# Side-chain chemistry at a minibinder interface with a carboxymuconolactone decarboxylase family protein

A protein surface that mixes greasy side chains with polar and charged ones poses a difficult chemical problem: a partner must cover the former without stripping the latter of water and leaving them unpaired. The site studied here, on a carboxymuconolactone decarboxylase family protein from Alloalcanivorax xenomutans, is such a mixture, spread over helices and loops. Every structure below is computed, and every verdict on binding comes from a prediction of the interface rather than a measurement.

Target sequence: MPRVFSLIHRNPRLFWGWLCFASRLMPWGRLPAPVREKIILRVAWNCRSRYEWAQHLEIALRIGVRDDEIVATTLFEDSIEVEHDRLLMRACDQLLQCKLIDETTWEALSRSYSDKEMIELVMLTGHYEMIAGVLINSGIEVEPAIEDVIQAFFRRLS

Starting binder sequence: MEEPPYLSGLNEEERKEAKEFAESSIKEARKEGIEIKEVFKIFNYLFGLTLEEMEEVYKKVIS

Folding the sequences together gives this model.
Amino acid sequence: MPRVFSLIHRNPRLFWGWLCFASRLMPWGRLPAPVREKIILRVAWNCRSRYEWAQHLEIALRIGVRDDEIVATTLFEDSIEVEHDRLLMRACDQLLQCKLIDETTWEALSRSYSDKEMIELVMLTGHYEMIAGVLINSGIEVEPAIEDVIQAFFRRLS
Amino acid sequence: MEEPPYLSGLNEEERKEAKEFAESSIKEARKEGIEIKEVFKIFNYLFGLTLEEMEEVYKKVIS
Repeated sequence: MPRVFSLIHRNPRLFWGWLCFASRLMPWGRLPAPVREKIILRVAWNCRSRYEWAQHLEIALRIGVRDDEIVATTLFEDSIEVEHDRLLMRACDQLLQCKLIDETTWEALSRSYSDKEMIELVMLTGHYEMIAGVLINSGIEVEPAIEDVIQAFFRRLS
Repeated sequence: MEEPPYLSGLNEEERKEAKEFAESSIKEARKEGIEIKEVFKIFNYLFGLTLEEMEEVYKKVIS
């Protein structure tokens, strides 16, 4: 069992409420799984949650997110070449920094996402920021199998 | 298209442990007012436990 589930299960009332809510974001959300994982990777990167980042690196790779797309989620906004990914990362950064996506960014994203999907994007970002806080304060370490995934990923980049 | 389970490649011992956790979790989730269909879907996603496996576990809980 992933260490995050064992950790949160120490509070069973929150664990079940959390699972019911979180499952509507992942895997049963409306956002495409690659979009979801890019958002989570950006959140984990900004929050400096190594555990959250590592878990979602593995998930992103399993669902077919390419190495270059993952790397893009770690770049300064102006260095992200694909416009759609740049807009997503800008929205994430704005939500994490000031809780408000600016009008231009919101309008640009709204051309690709419904109102339901925009709500989900905001809630997904906040949810994984909250989970990053739980993970960081717990001090849980990345599982050995996931450490192997991280090492292989960085080896491919070199 | 269905997303792969959160935990993939569980061996037989790990699947047995997941079923034991599922058994205790059904009792816990019922106390929290969670629908059994919801528990089945969550455990299918988390551990790859099939509907048949979860029905078997559920029957043990209610017997």

The 63-residue binder meets the target mainly through an N-terminal loop and two helices. Each design mutates the incumbent, the best binder so far, and is compared with it.

## 1. Ala29→Glu

With Ala29→Glu, in the first helix, the binder is far less likely to bind, by the model. The alanine rests against target Trp16, whereas the mutant finds no reliable pose. A long, charged side chain probably cannot fit where a methyl group meets the indole ring.

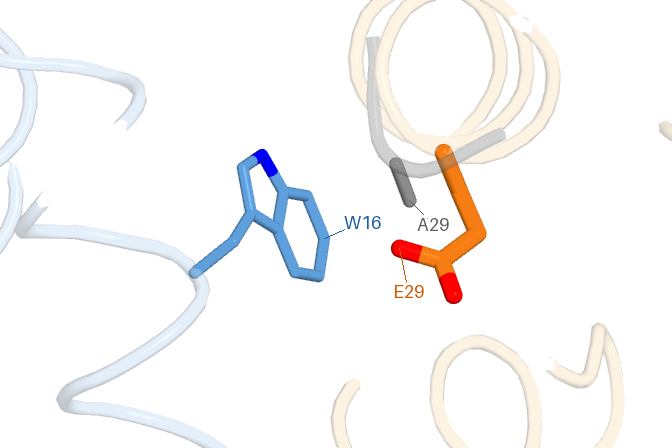
Ala29→Glu beside target Trp16, overlaid on the earlier pose, with the old side chain gray, the new one orange and the target blue. In every panel, a dashed line is a polar contact in that particular model; the text goes by what most predictions agree on, which may be fewer bonds.

## 2. Phe43→Asn

The predicted effect of Phe43→Asn, in the second helix, is negative. Phenylalanine also lies against target Trp16, and with asparagine the placement of the binder becomes uncertain. A small amide is presumably a poor substitute for the ring's nonpolar surface.

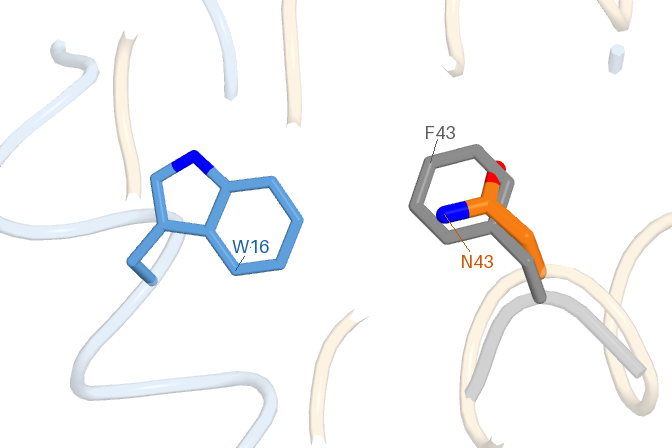
Phe43→Asn with target Trp16.

## 3. Lys41→Met

Lys41→Met leaves predicted binding essentially unchanged, and the incumbent stays. Both side chains reach from the second helix to target Trp28, which suggests that the contact relies on lysine's hydrocarbon stem more than its charge.

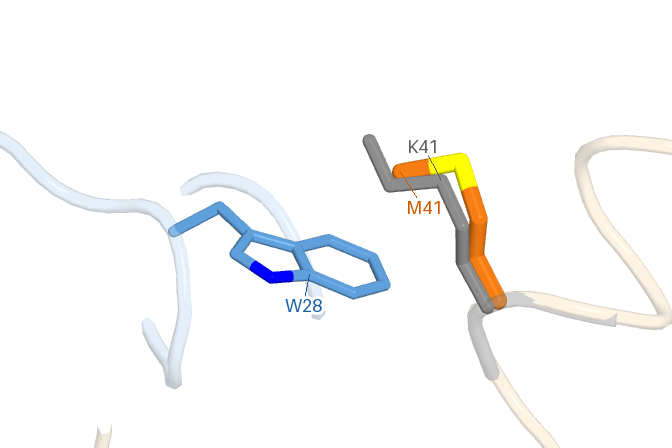
Lys41→Met with target Trp28.

## 4. Pro5→Ser

The predicted effect of Pro5→Ser, in the N-terminal loop, is neutral, so proline is retained. Either residue hydrogen-bonds to target Arg62 through its backbone, an interaction that does not need the proline ring.

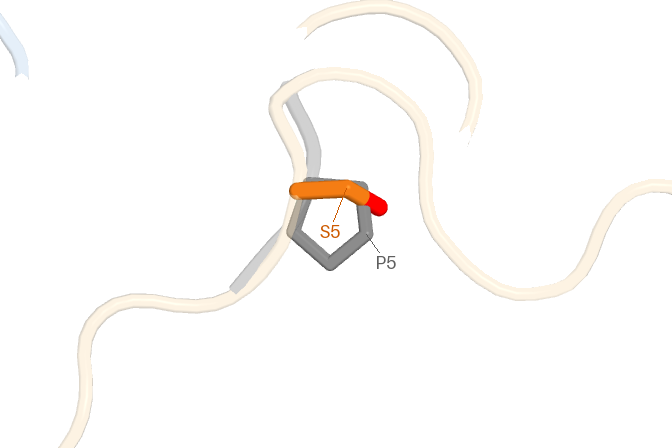
Pro5→Ser, with no target residue near enough to draw.

## 5. Pro5→Asp

At the same position, Pro5→Asp is predicted to bind much more weakly. Proline's backbone bond to target Arg62 gives way to a complex that cannot be modelled with confidence. An acid near an arginine might seem attractive, and serine is tolerated here, so the contacts leave this result unexplained.

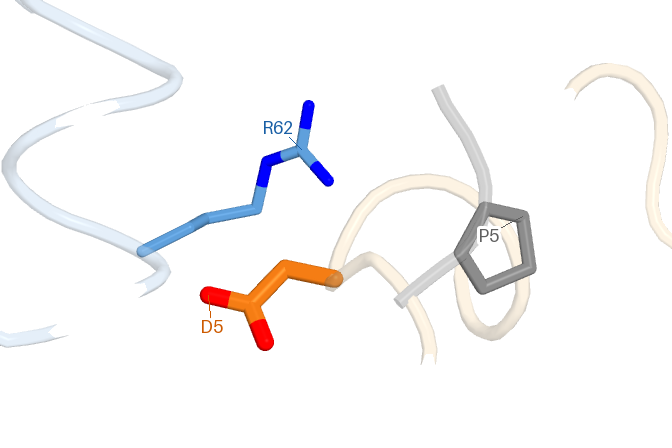
Pro5→Asp overlaid on the earlier pose, with target Arg62.

## 6. Phe21→Tyr

Phe21→Tyr, in the first helix, is predicted to bind much more tightly and becomes the incumbent. Phenylalanine touches target Met1, His9 and Phe15. Tyrosine keeps the latter two, exchanges Met1 for Phe5, and hydrogen-bonds to the backbone of target Ser6. The added hydroxyl plausibly anchors the ring without sacrificing its packing.

Elsewhere, binder Glu14 and Glu17 now meet target Met1, while binder Pro5 loses its bond to target Arg62, so the gain may involve more than one hydrogen bond.

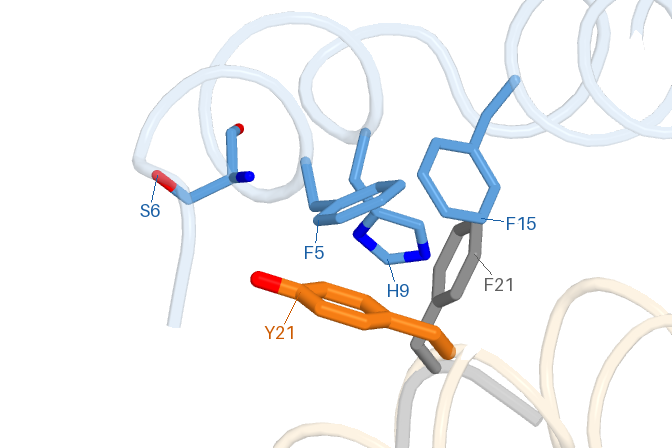
Phe21→Tyr with target Phe5, Ser6, His9 and Phe15, the old binder overlaid on the new pose.

## 7. Tyr21→Asn

By the model, Tyr21→Asn makes the binder far less likely to bind. Asparagine still touches target His9 and Phe15, and even hydrogen-bonds to the histidine, but it reaches neither Phe5 nor the Ser6 backbone. Polarity alone appears insufficient: the position seems to reward a polar group at the end of an aromatic ring.

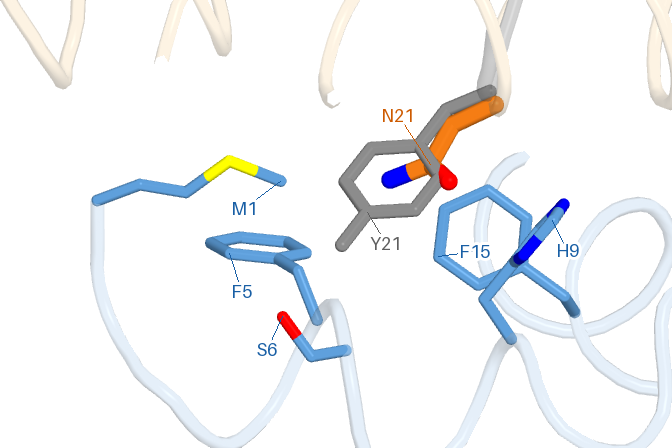
Tyr21→Asn among target Met1, Phe5, Ser6, His9 and Phe15.

## 8. Lys37→Asn

Lys37→Asn makes no appreciable difference to predicted binding and is not adopted. Neither residue at this second-helix position holds a lasting contact with the target, consistent with the lack of effect.

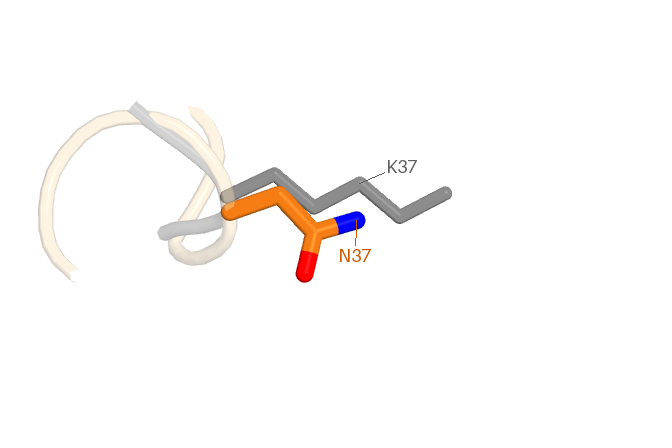
Lys37→Asn, with no target residue within drawing distance.

## 9. Leu7→Tyr

The design carrying Leu7→Tyr, in the N-terminal loop, is predicted to bind more weakly. Tyrosine keeps leucine's contact with target Pro2 and adds target Phe5, but binder Tyr6 loses its own contact with Phe5. The new ring may simply displace its neighbor from a surface that is already covered.

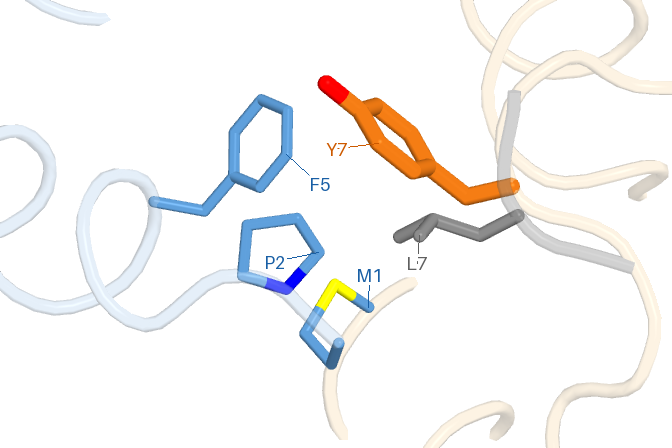
Leu7→Tyr with target Met1, Pro2 and Phe5.

## 10. Ala29→Val and Ile42→Val

Together, Ala29→Val and Ile42→Val have a strongly negative predicted effect. In the incumbent, Ala29 abuts target Trp16, and Ile42, in the second helix, spans target Trp16, Leu19, Ser23 and Trp28. The double mutant has no dependable pose. Valine could crowd the first position or underfill the second, and this design cannot separate the two.

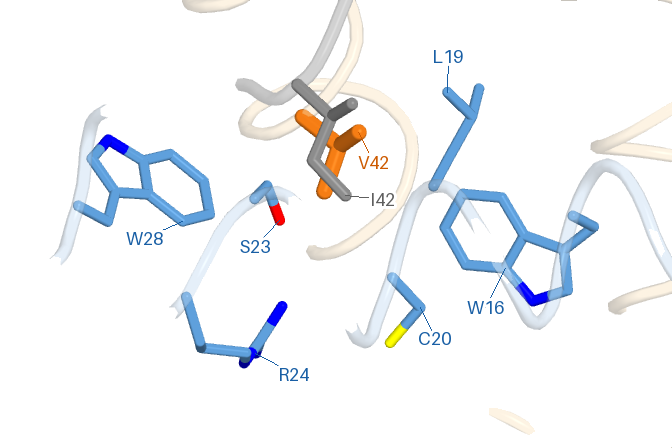
Ile42→Val with target Trp16, Leu19, Cys20, Ser23, Arg24 and Trp28.

## 11. Phe47→Leu

Phe47→Leu, in the second helix, is less likely to bind, by the model. Leucine touches the same target residues, Met1 and Phe5, but binder Glu17 parts from target Met1 and binder Leu46 from target Leu19. The broader aromatic ring probably fills this space better and supports the packing around it.

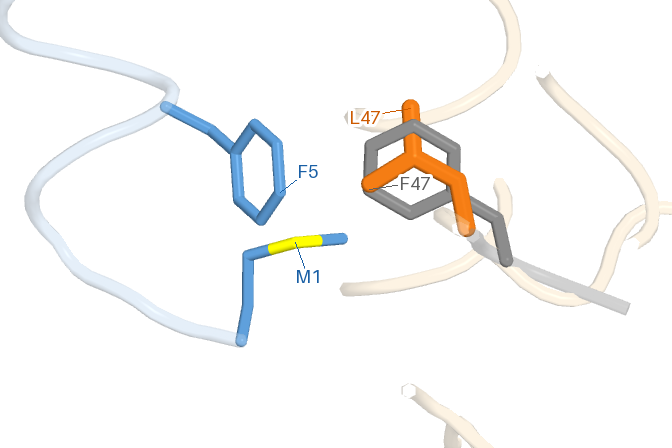
Phe47→Leu with target Met1 and Phe5.

## 12. Leu46→Gln

For Leu46→Gln the predicted effect is negligible, and the incumbent stands. Glutamine preserves the second helix's contact with target Leu19 and adds hydrogen bonds to target Ser23 and the Met26 backbone. These bonds may only repay the cost of removing the amide from water.

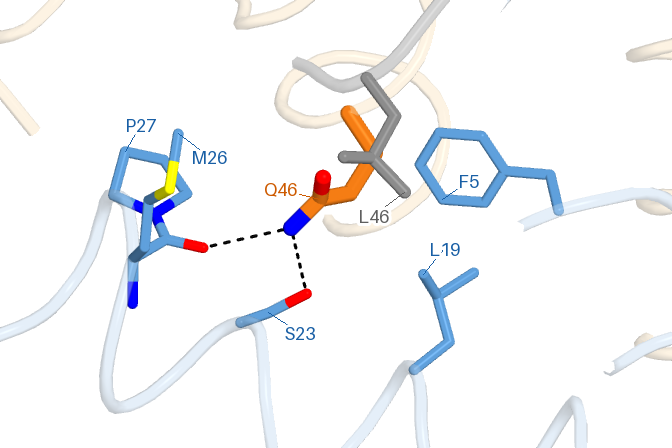
Leu46→Gln with target Phe5, Leu19, Ser23, Met26 and Pro27.

## 13. Lys41→Ser and Phe43→Gln

The combination of Lys41→Ser and Phe43→Gln is predicted to bind far more weakly. In the incumbent, Lys41 lies on target Trp28 and Phe43 on target Leu19; afterwards no pose is trustworthy. Both mutations remove nonpolar surface from the second helix. The result echoes Phe43→Asn, although the responsibility cannot be divided between them.

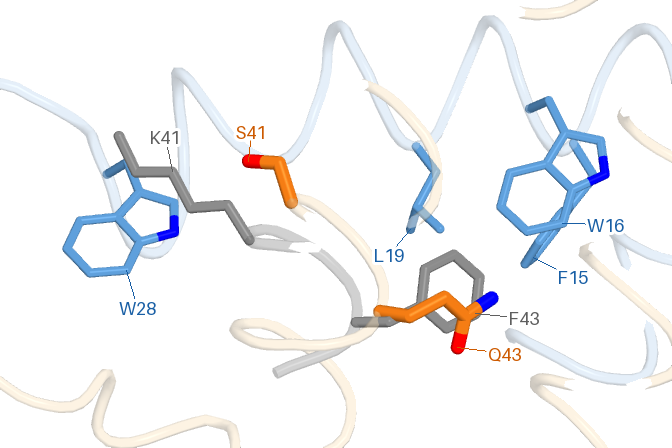
Phe43→Gln and Lys41→Ser with target Phe15, Trp16, Leu19 and Trp28.

## 14. Glu38→Trp

Glu38→Trp, in the second helix, has a large negative predicted effect. Glutamate forms a salt bridge with target Arg24, which tryptophan only grazes. The loss of charge pairing, with little packing in return, is the likely cause.

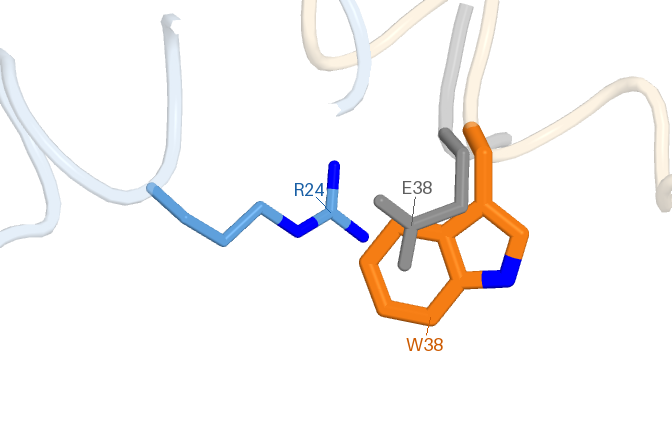
Glu38→Trp with target Arg24.

## 15. Ile42→Phe

With Ile42→Phe, the model finds binding much less likely. Phenylalanine keeps target Trp16 and Trp28 and gains Cys20, but gives up Leu19 and Ser23. The binder shifts, breaking the salt bridge from its Glu38 to target Arg24 and the backbone bond from its Tyr6 to target Arg62. The ring seems too bulky for the space that isoleucine occupies.

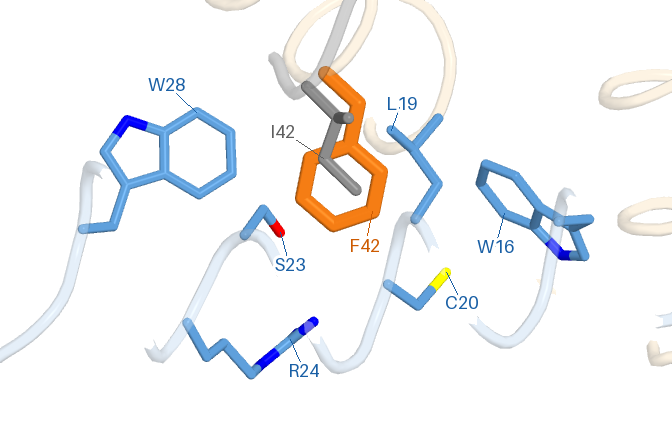
Ile42→Phe among target Trp16, Leu19, Cys20, Ser23, Arg24 and Trp28.

## 16. Ile34→Thr and Lys37→Asn

The predicted effect of Ile34→Thr with Lys37→Asn is positive, and both pass into the new incumbent. Ile34, in the loop between the helices, leans on target Trp16, which threonine scarcely reaches; position 37 stays clear of the target. Since Lys37→Asn alone is neutral, threonine is the likelier source of the gain, though the contacts do not reveal why.

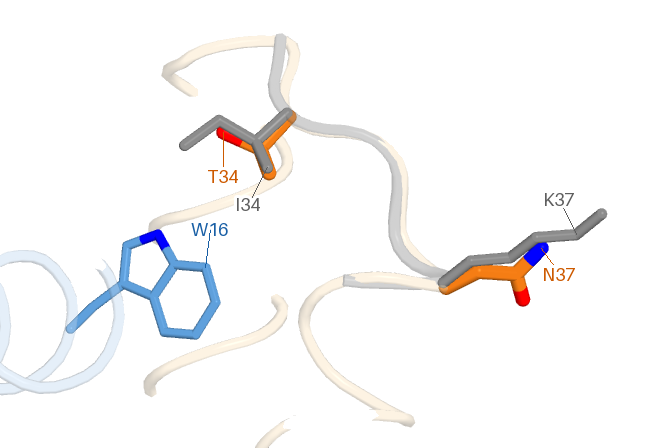
Ile34→Thr and Lys37→Asn, with target Trp16.

## 17. Glu17→Asp and Phe47→Leu

Pairing Glu17→Asp, in the first helix, with Phe47→Leu gives a design predicted to bind more weakly. The shorter aspartate no longer holds target Met1, while leucine still touches target Met1 and Phe5. Binder Tyr21 also loses its bond to the target Ser6 backbone. Phe47→Leu is unfavorable on its own in the earlier incumbent, so the aspartate need not be responsible.

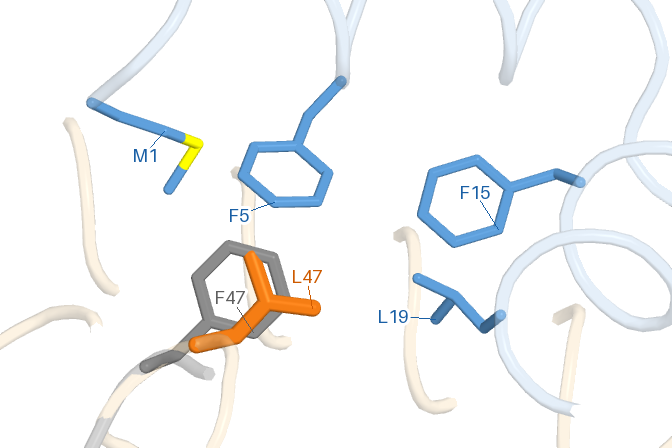
Phe47→Leu with target Met1, Phe5, Phe15 and Leu19.

## 18. Leu46→Phe

Leu46→Phe is more likely to bind, by the model, and replaces the incumbent. Where leucine touches only target Leu19, phenylalanine also reaches target Phe5, Ala22 and Ser23. Binder Leu7 gains contact with target Phe5, and binder Phe43 with target Trp16. The ring appears to fill space that leucine leaves open, a benefit that glutamine's hydrogen bonds do not match.

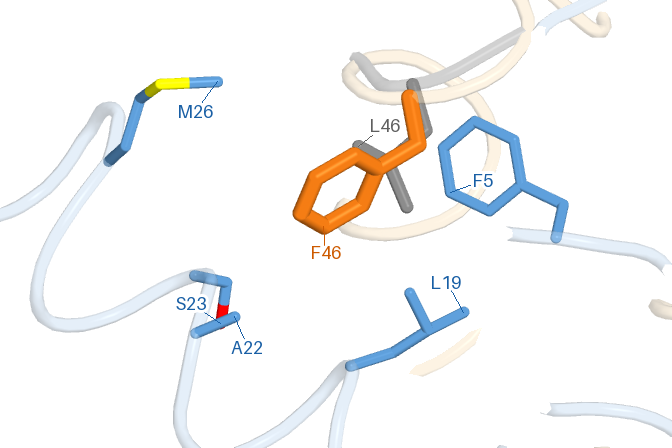
Leu46→Phe with target Phe5, Leu19, Ala22, Ser23 and Met26.

## What the target asks of a binder

The best design overall carries Phe21→Tyr, Ile34→Thr, Lys37→Asn and Leu46→Phe. It is predicted to bind much more tightly than the starting binder, and its interface is modelled with confidence.

Final binder sequence: MEEPPYLSGLNEEERKEAKEYAESSIKEARKEGTEINEVFKIFNYFFGLTLEEMEEVYKKVIS

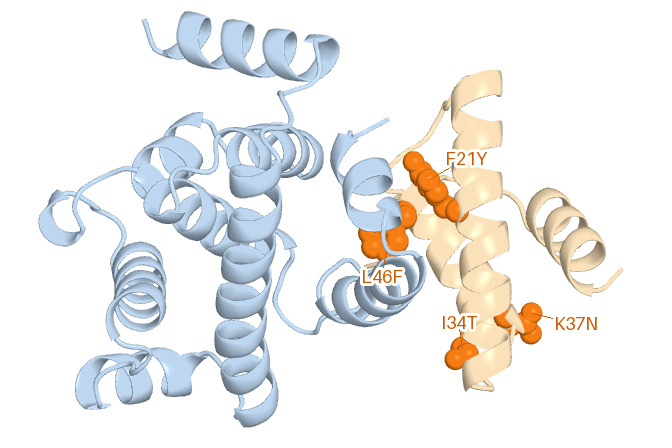
The final complex, with the target pale blue, the binder pale orange and the side chains that differ from the start as orange spheres.

The predictions favor aromatic cover for the surface formed by target Phe5, Phe15 and Leu19. This means tyrosine at binder position 21, where it can also bond to the target Ser6 backbone, and phenylalanine at positions 43, 46 and 47. Around target Trp16 and Trp28, fit appears to matter more than bulk: alanine is preferred at binder position 29, isoleucine at 42, and a long side chain, charged or not, serves at 41.

Toward the edges, the model prefers leucine at binder position 7 and threonine at 34, tested only alongside Asn37. It also prefers glutamate to tryptophan at 38, although the salt bridge to target Arg24 is not among the final design's contacts. Binder Tyr6 and Glu3, never mutated, reach target Gln55 and Arg62, and target Arg36, respectively.

The predictions argue against acids at binder positions 5 and 29, smaller replacements for the rings at 21, 43 and 47, and new rings at 7, 38 and 42. Added hydrogen bonds do not reliably help; the one that accompanies a large predicted gain comes with its aromatic packing preserved.